The binder covers a largely hydrophobic surface of an ATPase from Actinomycetes, where leucines and valines on strands lie beside a helix and several loops. The binder is a nanobody of 117 residues, numbered sequentially along its chain and not by an antibody scheme.

The target sequence, possibly one domain of the protein, is: MGTVAAIGTRTGVCGLALAGVDVLVAEDPDAVRRAWRTLPATVALVLLTPEAAEALGDAVTAPATDRPLTVVLPS

The starting nanobody is: QWQLVESGGGLVQAGGSLRLSCTASGFDSSTYVMGWYRQTAGNEREWVAFIAPDGTAHYADSVKGRFTISRDNAKNTVYLQMNSLKPEDTAVYYCAAFDLKSLRLSWGQGTPVTVSS

The predicted pose of the binder on its target:
Amino acid sequence: MGTVAAIGTRTGVCGLALAGVDVLVAEDPDAVRRAWRTLPATVALVLLTPEAAEALGDAVTAPATDRPLTVVLPS
Amino acid sequence: QWQLVESGGGLVQAGGSLRLSCTASGFDSSTYVMGWYRQTAGNEREWVAFIAPDGTAHYADSVKGRFTISRDNAKNTVYLQMNSLKPEDTAVYYCAAFDLKSLRLSWGQGTPVTVSS
């Protein structure tokens, strides 16, 4: 059970599966929001493509004690 | 060559405190997600805490309110302040560094912590 997940476009996240990151491919904002809602409770860190971070917005990605840490992947 | 070096582990009685340090040698950790995991014999490593480059922290439920992760980028060092220690906190504690560009997760060699009842 992984503690690190990634959400974003296939091209932005597909290589992360080789690093042992749980990859959730999401190609549009609705898919990103669905992926976010399906994250396992064990996930502590979520890596987001810039597009995925935009889709989720500050209200979801802002630091909170009841949510995993989110970090935007560099381009 | 670069490495992560943990220190500060030891023997402490339940209810006591320890402060772990993890110093990055040979690279600048300020752009990494840094964290702590712990491991007991025969089990998988358990996540304890992460700290983002901007200082934002996240904790496992089992340690919330008792442990605090922090970073001092001038010293290239990450800390784990462990208060109100319990026997179940006994483990080898590993510093972890996650490079967001290369997607590489690296580990220190670990520092043992024993909490006696």
């Amino acid at each position: 059970m992984g503690t690190v997940a990634a959400i974003g476009t296939r091209t932005g996240v597909c290589g992360l599966a080789l690093a042992g990151v749980d990859v959730l491919v999401a190609e549009d904002p609705d898919a990103v929001r669905r992926a976010w809602r399906t994250l396992p409770a064990t996930v502590a860190l979520v890596l987001l493509t810039p597009e995925a971070a935009e889709a989720l917005g500050d209200a979801v990605t802002a630091p909170a004690t009841d949510r995993p840490l989110t970090v935007v992947l560099p381009s | 060559q670069w490495q992560l070096v943990e220190s500060g582990g030891g023997l402490v009685q339940a209810g006591g405190s320890l402060r772990l340090s993890c110093t990055a040698s040979g690279f600048d950790s300020s752009t990494y997600v840094m964290g702590w995991y712990r491991q007991t014999a025969g089990n998988e490593r358990e996540w304890v805490a992460f700290i983002a480059p901007d200082g934002t922290a996240h904790y496992a439920d089992s340690v919330k309110g008792r442990f605090t992760i922090s970073r001092d980028n001038a010293k290239n060092t990450v800390y784990l302040q462990m208060n109100s220690l319990k026997p179940e906190d006994t483990a080898v504690y590993y510093c972890a560094a996650f490079d967001l560009k290369s997607l590489r997760l690296s580990w220190g060699q670990g520092t043992p912590v024993t909490v006696s009842s």

All structures and outcomes here come from computational prediction of the interface, and none is measured. Each trial mutates the best nanobody so far, called the baseline.

Should the variant with Tyr32 to Ser, Thr56 to Arg and Lys101 to Tyr be considered a downgrade from the start? No, it is a large predicted upgrade and becomes the baseline. In CDR2, Thr56 rests against target Pro63 and Leu69, whereas Arg56 keeps Leu69 and hydrogen-bonds to the backbone of target Thr70. In CDR3, Tyr101 lies against target Pro74, which lysine only grazes. Position 32 in CDR1 has no steady contact either way. The new bond and the ring against proline are plausible contributors, but their effects cannot be separated.

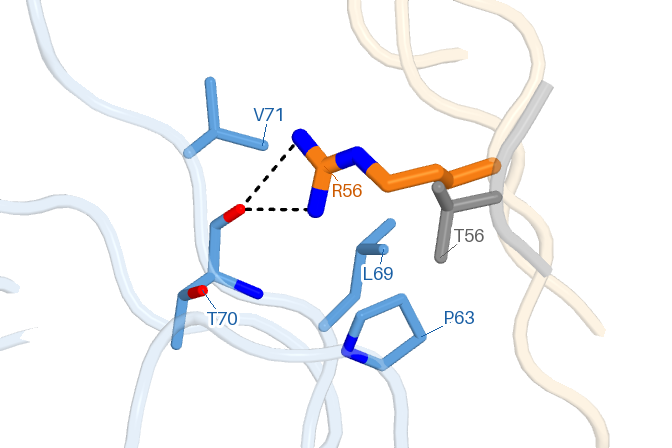
Binder Thr56 to Arg is shown near target Pro63, Leu69 and Thr70, with the old side chain gray, the new one orange and target residues blue. Here and below, any dashes link polar atoms that lie close in one sampled model; the discussion ignores those that don't recur across predictions.

After Ala52 to Tyr, His58 to Met and Leu100 to Ile, how well does the nanobody bind? Far less well, the prediction says. In the baseline, Ala52 meets target Leu69, Leu100 meets target Val71, and His58 touches target Ala44 and Pro68 while bonding to the Arg67 backbone. The variant cannot be placed reliably, so its contacts offer no explanation.

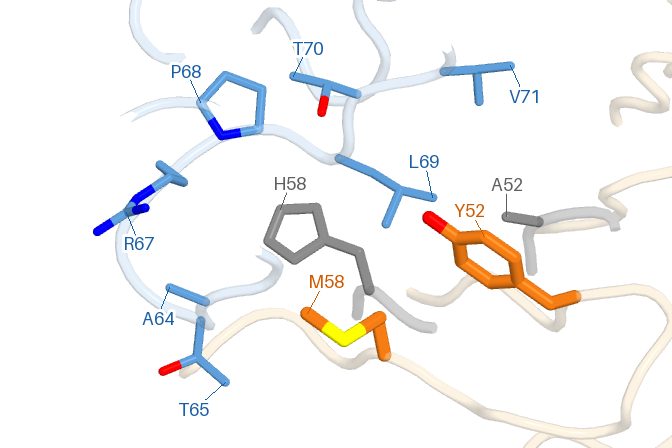
Binder His58 to Met and Ala52 to Tyr are shown near target Arg67, Pro68 and Leu69.

Where does Phe50 to Ser land relative to the baseline? Far below it in predicted binding. The CDR2 phenylalanine covers target Val4, Ala44 and Leu45, and with serine no dependable binding arrangement emerges. A small polar side chain probably leaves this hydrophobic patch uncovered.

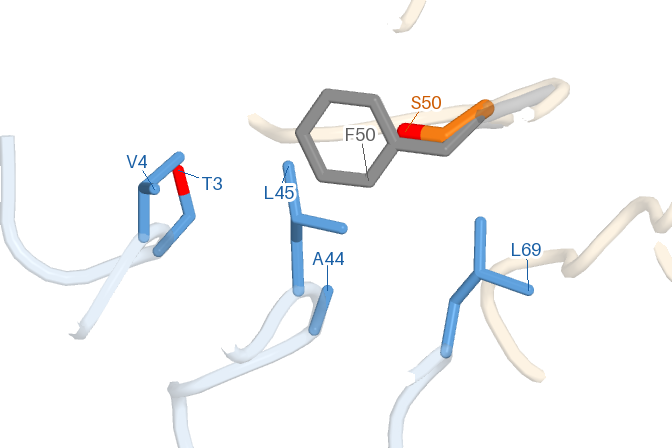
Binder Phe50 to Ser, laid onto the earlier design's pose, is shown near target Val4, Ala44 and Leu45.

With His58 to Asn and Phe98 to Leu, does binding drop? No, it is predicted to climb, and both mutations enter the baseline. Asn58 trades the histidine's contacts for a hydrogen bond to the backbone of target Ala44. In CDR3, Phe98 presses against target Leu16, Val21 and Leu47, while Leu98 only brushes target Ala19, Val21 and Leu47. Binder Leu105 gains contact with target Ala19, so the smaller residues may let CDR3 settle differently against the helix.

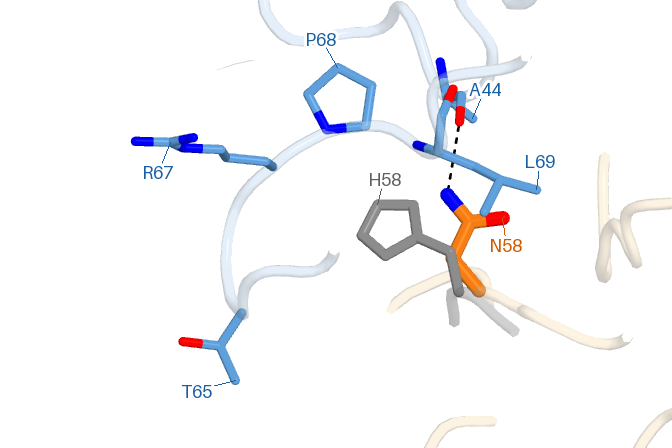
Binder His58 to Asn is shown near target Ala44, Arg67 and Pro68.

Does Ala52 to Leu make the nanobody bind better? No, it is predicted to bind worse. This CDR2 alanine lightly touches target Leu69 and Val71, and leucine sits firmly against target Leu45 and Leu69. However, binder Val33 loses target Val71, framework Tyr37 loses its hydrogen bond to target Thr3, and binder Phe50 exchanges target Val4 for Leu69. The added bulk seems to disturb its neighbors.

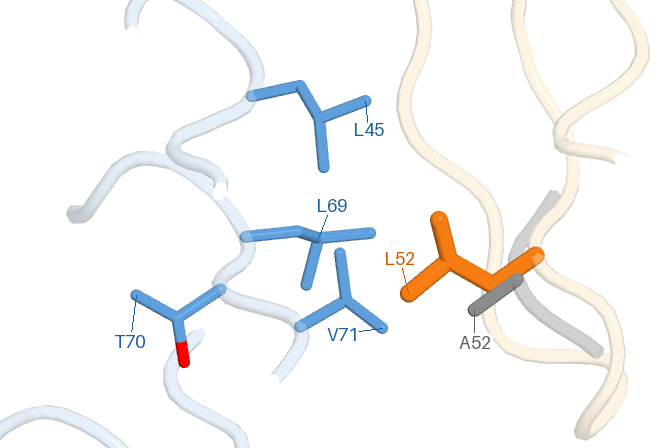
Binder Ala52 to Leu is shown near target Leu45, Leu69 and Val71.

Is binding preserved with Ile51 to Val? Yes, predicted binding is essentially preserved, and the baseline stays. The CDR2 isoleucine only skims target Leu69, and valine has no steady contact, so little packing appears to be at stake. The bond from binder Tyr37 to target Thr3 disappears without evident cost.

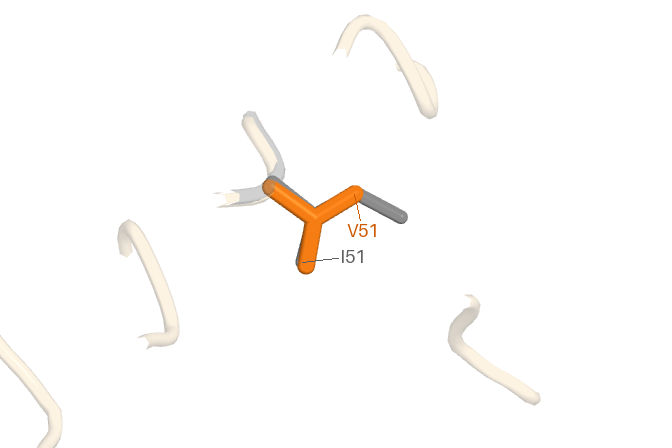
Binder Ile51 to Val is shown, with no target residue close enough to draw.

Is the variant with Ile51 to Phe, Arg56 to Asp and Leu105 to Tyr a downgrade? Yes, a large predicted downgrade, with no trustworthy placement on the target. Aspartate cannot donate the hydrogen bond that arginine offers the target Thr70 backbone, and tyrosine may crowd target Ala19. Either could matter, as could the ring at binder position 51.

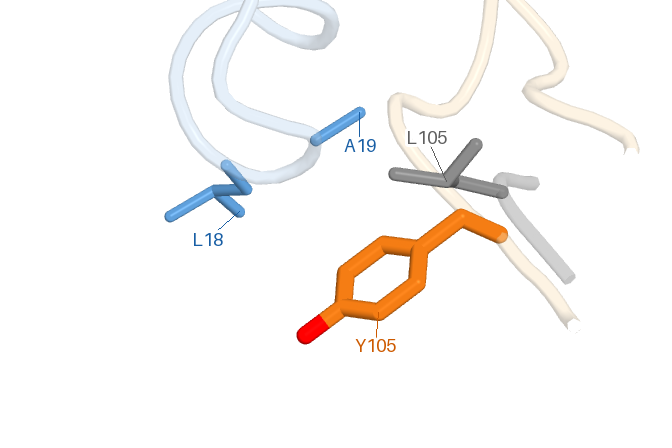
Binder Leu105 to Tyr, laid onto the earlier design's pose, is shown near target Leu18 and Ala19.

After Ser102 to Ala, how well does the nanobody bind? It is expected to bind better, and Ala102 joins the baseline. Neither residue steadily touches the target, but binder Leu98 now rests firmly on target Leu47. The benefit may be indirect, through the shape of CDR3.

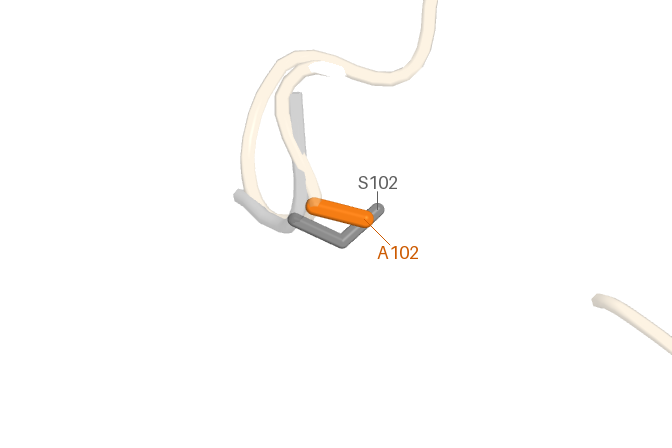
Binder Ser102 to Ala is shown, with no target residue close enough to draw.

Where does the variant with Arg56 to Met, Asn58 to Trp and Leu98 to Met land? Far below the baseline in the prediction, with its position on the target uncertain. It replaces the residues that bond to the target backbone at Thr70 and Ala44, along with the leucine against target Leu47. Losing those polar anchors is a possible cause, though no mutation is isolated.

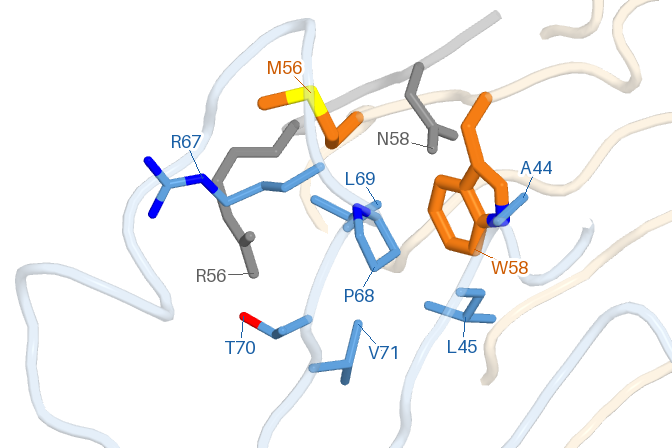
Binder Asn58 to Trp and Arg56 to Met are shown near target Ala44, Leu69 and Thr70.

With Phe50 to His, does binding drop? No, it is predicted to hold steady, and the baseline keeps phenylalanine. Histidine retains target Leu45 but gives up Val4 and Ala44. Binder Asn58 gains target Leu69, and binder Tyr37 leans on target Thr3 instead of hydrogen-bonding to it. Given the serine result, a flat ring seems to be what position 50 needs.

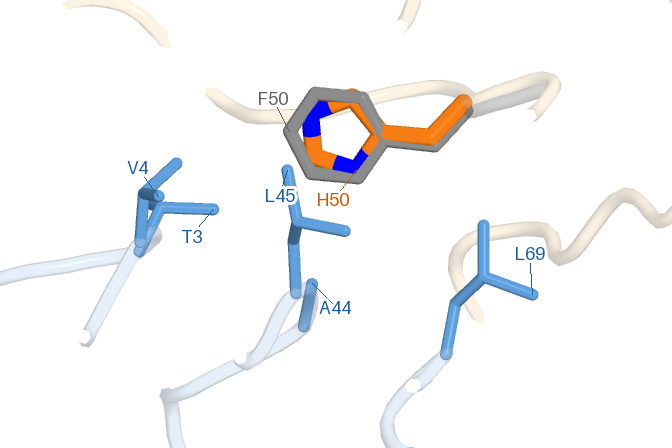
Binder Phe50 to His is shown near target Val4, Ala44 and Leu45.

Does Asn58 to Ala improve binding? No, computed binding stays about the same, and Asn58 remains. Alanine loses the bond to the target Ala44 backbone and only grazes target Asp66 and Leu69. That bond therefore looks dispensable, and its loss is unlikely to explain the result with Trp58.

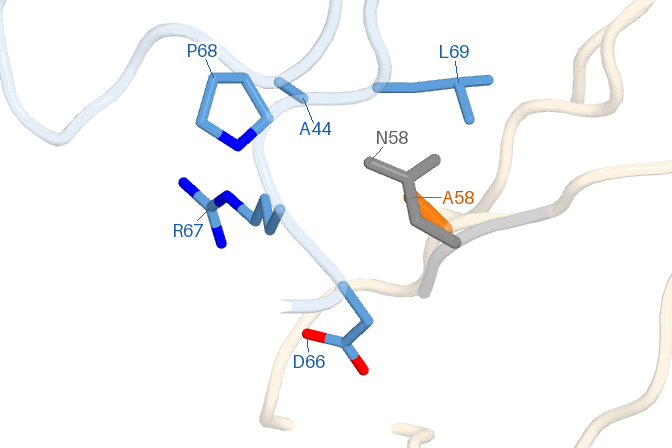
Binder Asn58 to Ala is shown near target Ala44, Asp66 and Leu69.

Is binding preserved with Arg56 to Tyr, Leu98 to Met and Leu105 to Val? No, predicted binding is greatly reduced. Tyr56 touches target Pro63, giving up Leu69 and the Thr70 bond. Met98 meets target Val4 and Leu45 instead of Leu47, while Val105 keeps target Ala19. The changed contacts at binder positions 56 and 98 are the likelier causes.

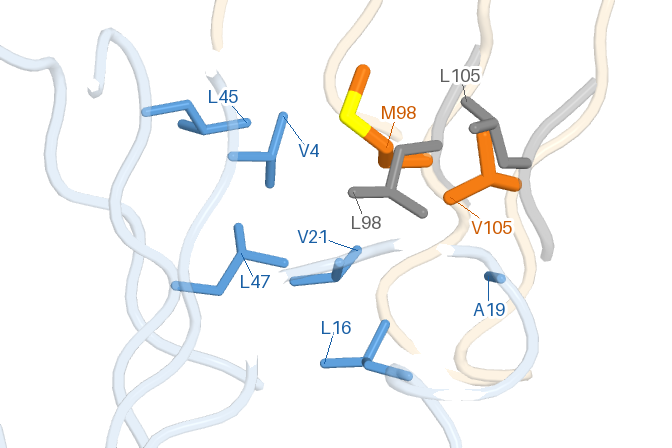
Binder Leu98 to Met and Leu105 to Val are shown near target Val4, Ala19, Leu45 and Leu47.

Should Val33 to Tyr be considered a downgrade? Yes, a large one in the prediction. This CDR1 valine nestles against target Leu45 and Val71, and the tyrosine variant finds no reliable fit. The space is probably too tight for a large ring.

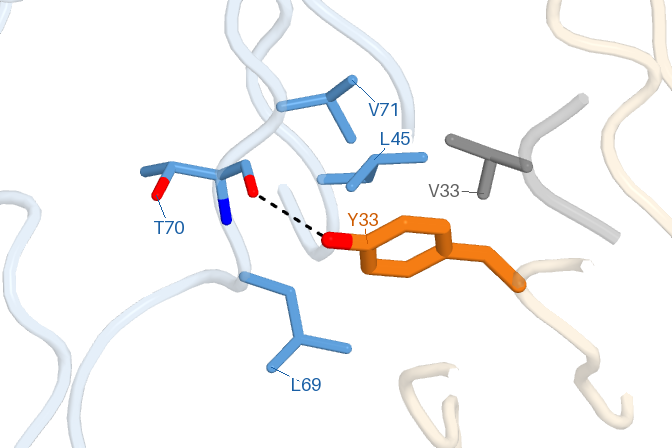
Binder Val33 to Tyr is shown near target Leu45 and Val71.

After Arg56 to Thr and Tyr101 to Leu, how well does the nanobody bind? It is expected to bind far less well. Threonine touches target Pro63 and Leu69 but lacks the Thr70 bond, probably being too short to reach. Leu101 still meets target Pro74, yet binder Leu100 loses target Val71. Either mutation could be responsible.

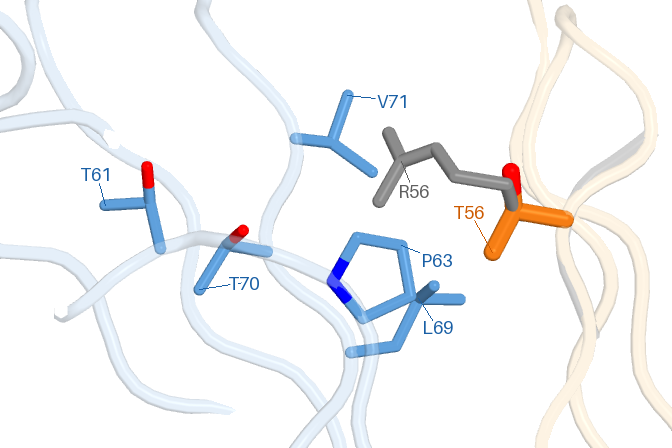
Binder Arg56 to Thr is shown near target Pro63, Leu69 and Thr70.

Where does the variant with Val33 to Ile and Tyr101 to Leu land? Far below the baseline in computed binding. Ile33 keeps target Leu45 and Val71, and Leu101 keeps target Pro74. However, binder Leu98 and Leu100 lose target Leu47 and Val71, respectively, suggesting that one or both mutations unsettle CDR3.

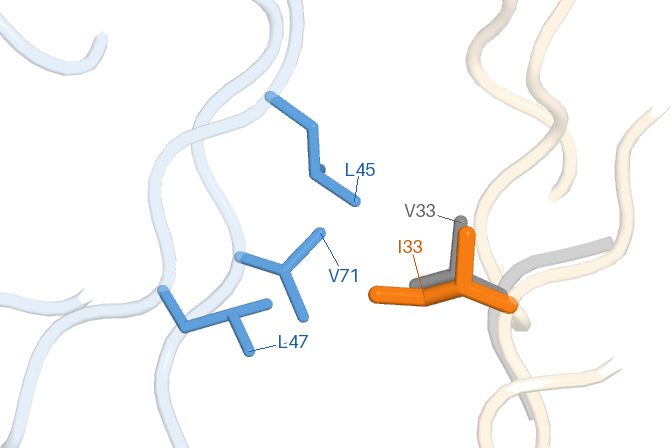
Binder Val33 to Ile is shown near target Leu45, Leu47 and Val71.

With Leu98 to Phe, Leu100 to Ile and Tyr101 to Leu, does binding drop? Yes, it is predicted to drop sharply. Phe98 adds target Leu16 and Val21 to its Leu47 contact, but binder Leu105 loses target Ala19. Ile100 keeps target Val71 and loses Pro74, which binder Leu101 still touches. Every variant with Leu101 fares much worse, which casts suspicion on it, although it is never tried alone.

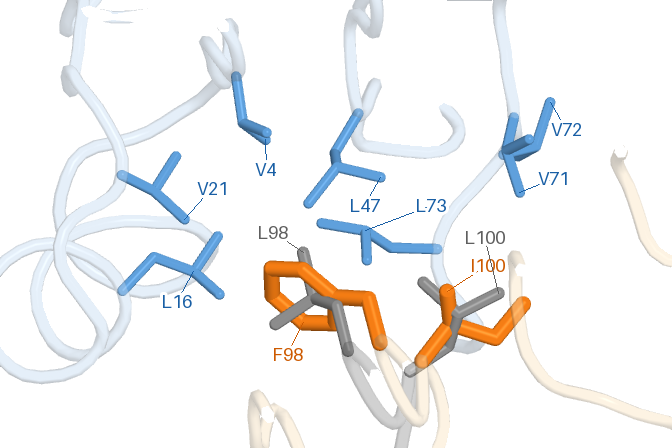
Binder Leu98 to Phe and Leu100 to Ile are shown near target Leu16, Val21, Leu47 and Val71.

The best design overall carries Tyr32 to Ser, Thr56 to Arg, His58 to Asn, Phe98 to Leu, Lys101 to Tyr and Ser102 to Ala. Its modelled interface is confident, and its predicted binding is far better than that of the start.

Its sequence is: QWQLVESGGGLVQAGGSLRLSCTASGFDSSTSVMGWYRQTAGNEREWVAFIAPDGRANYADSVKGRFTISRDNAKNTVYLQMNSLKPEDTAVYYCAALDLYALRLSWGQGTPVTVSS

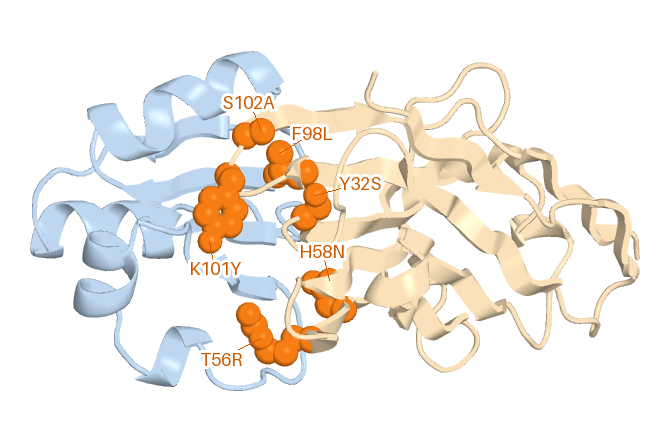
The whole final complex is shown with the target pale blue, the binder pale orange and side chains that differ from the start as orange spheres.

For this target, the predictions favor a closely fitted hydrophobic surface. On the binder, that means a ring at position 50 over target Leu45, a compact Val33 against target Leu45 and Val71, and a small Ala52. CDR3 leucines 98, 100, 103 and 105 cover target Leu47, Val71, Leu16 and Ala19, respectively, and Ala102 appears to help indirectly. Framework Tyr37 and Trp47, never varied, meet target Thr3.

The predictions also favor binder Arg56 reaching the target Thr70 backbone and binder Tyr101 against target Pro74, though both inferences rest on combined mutations. Binder position 58 accepts asparagine or alanine, and position 51 isoleucine or valine. The changes to avoid are bulk at 33 or 52, serine at 50 and, less certainly, replacement of Arg56 or Tyr101.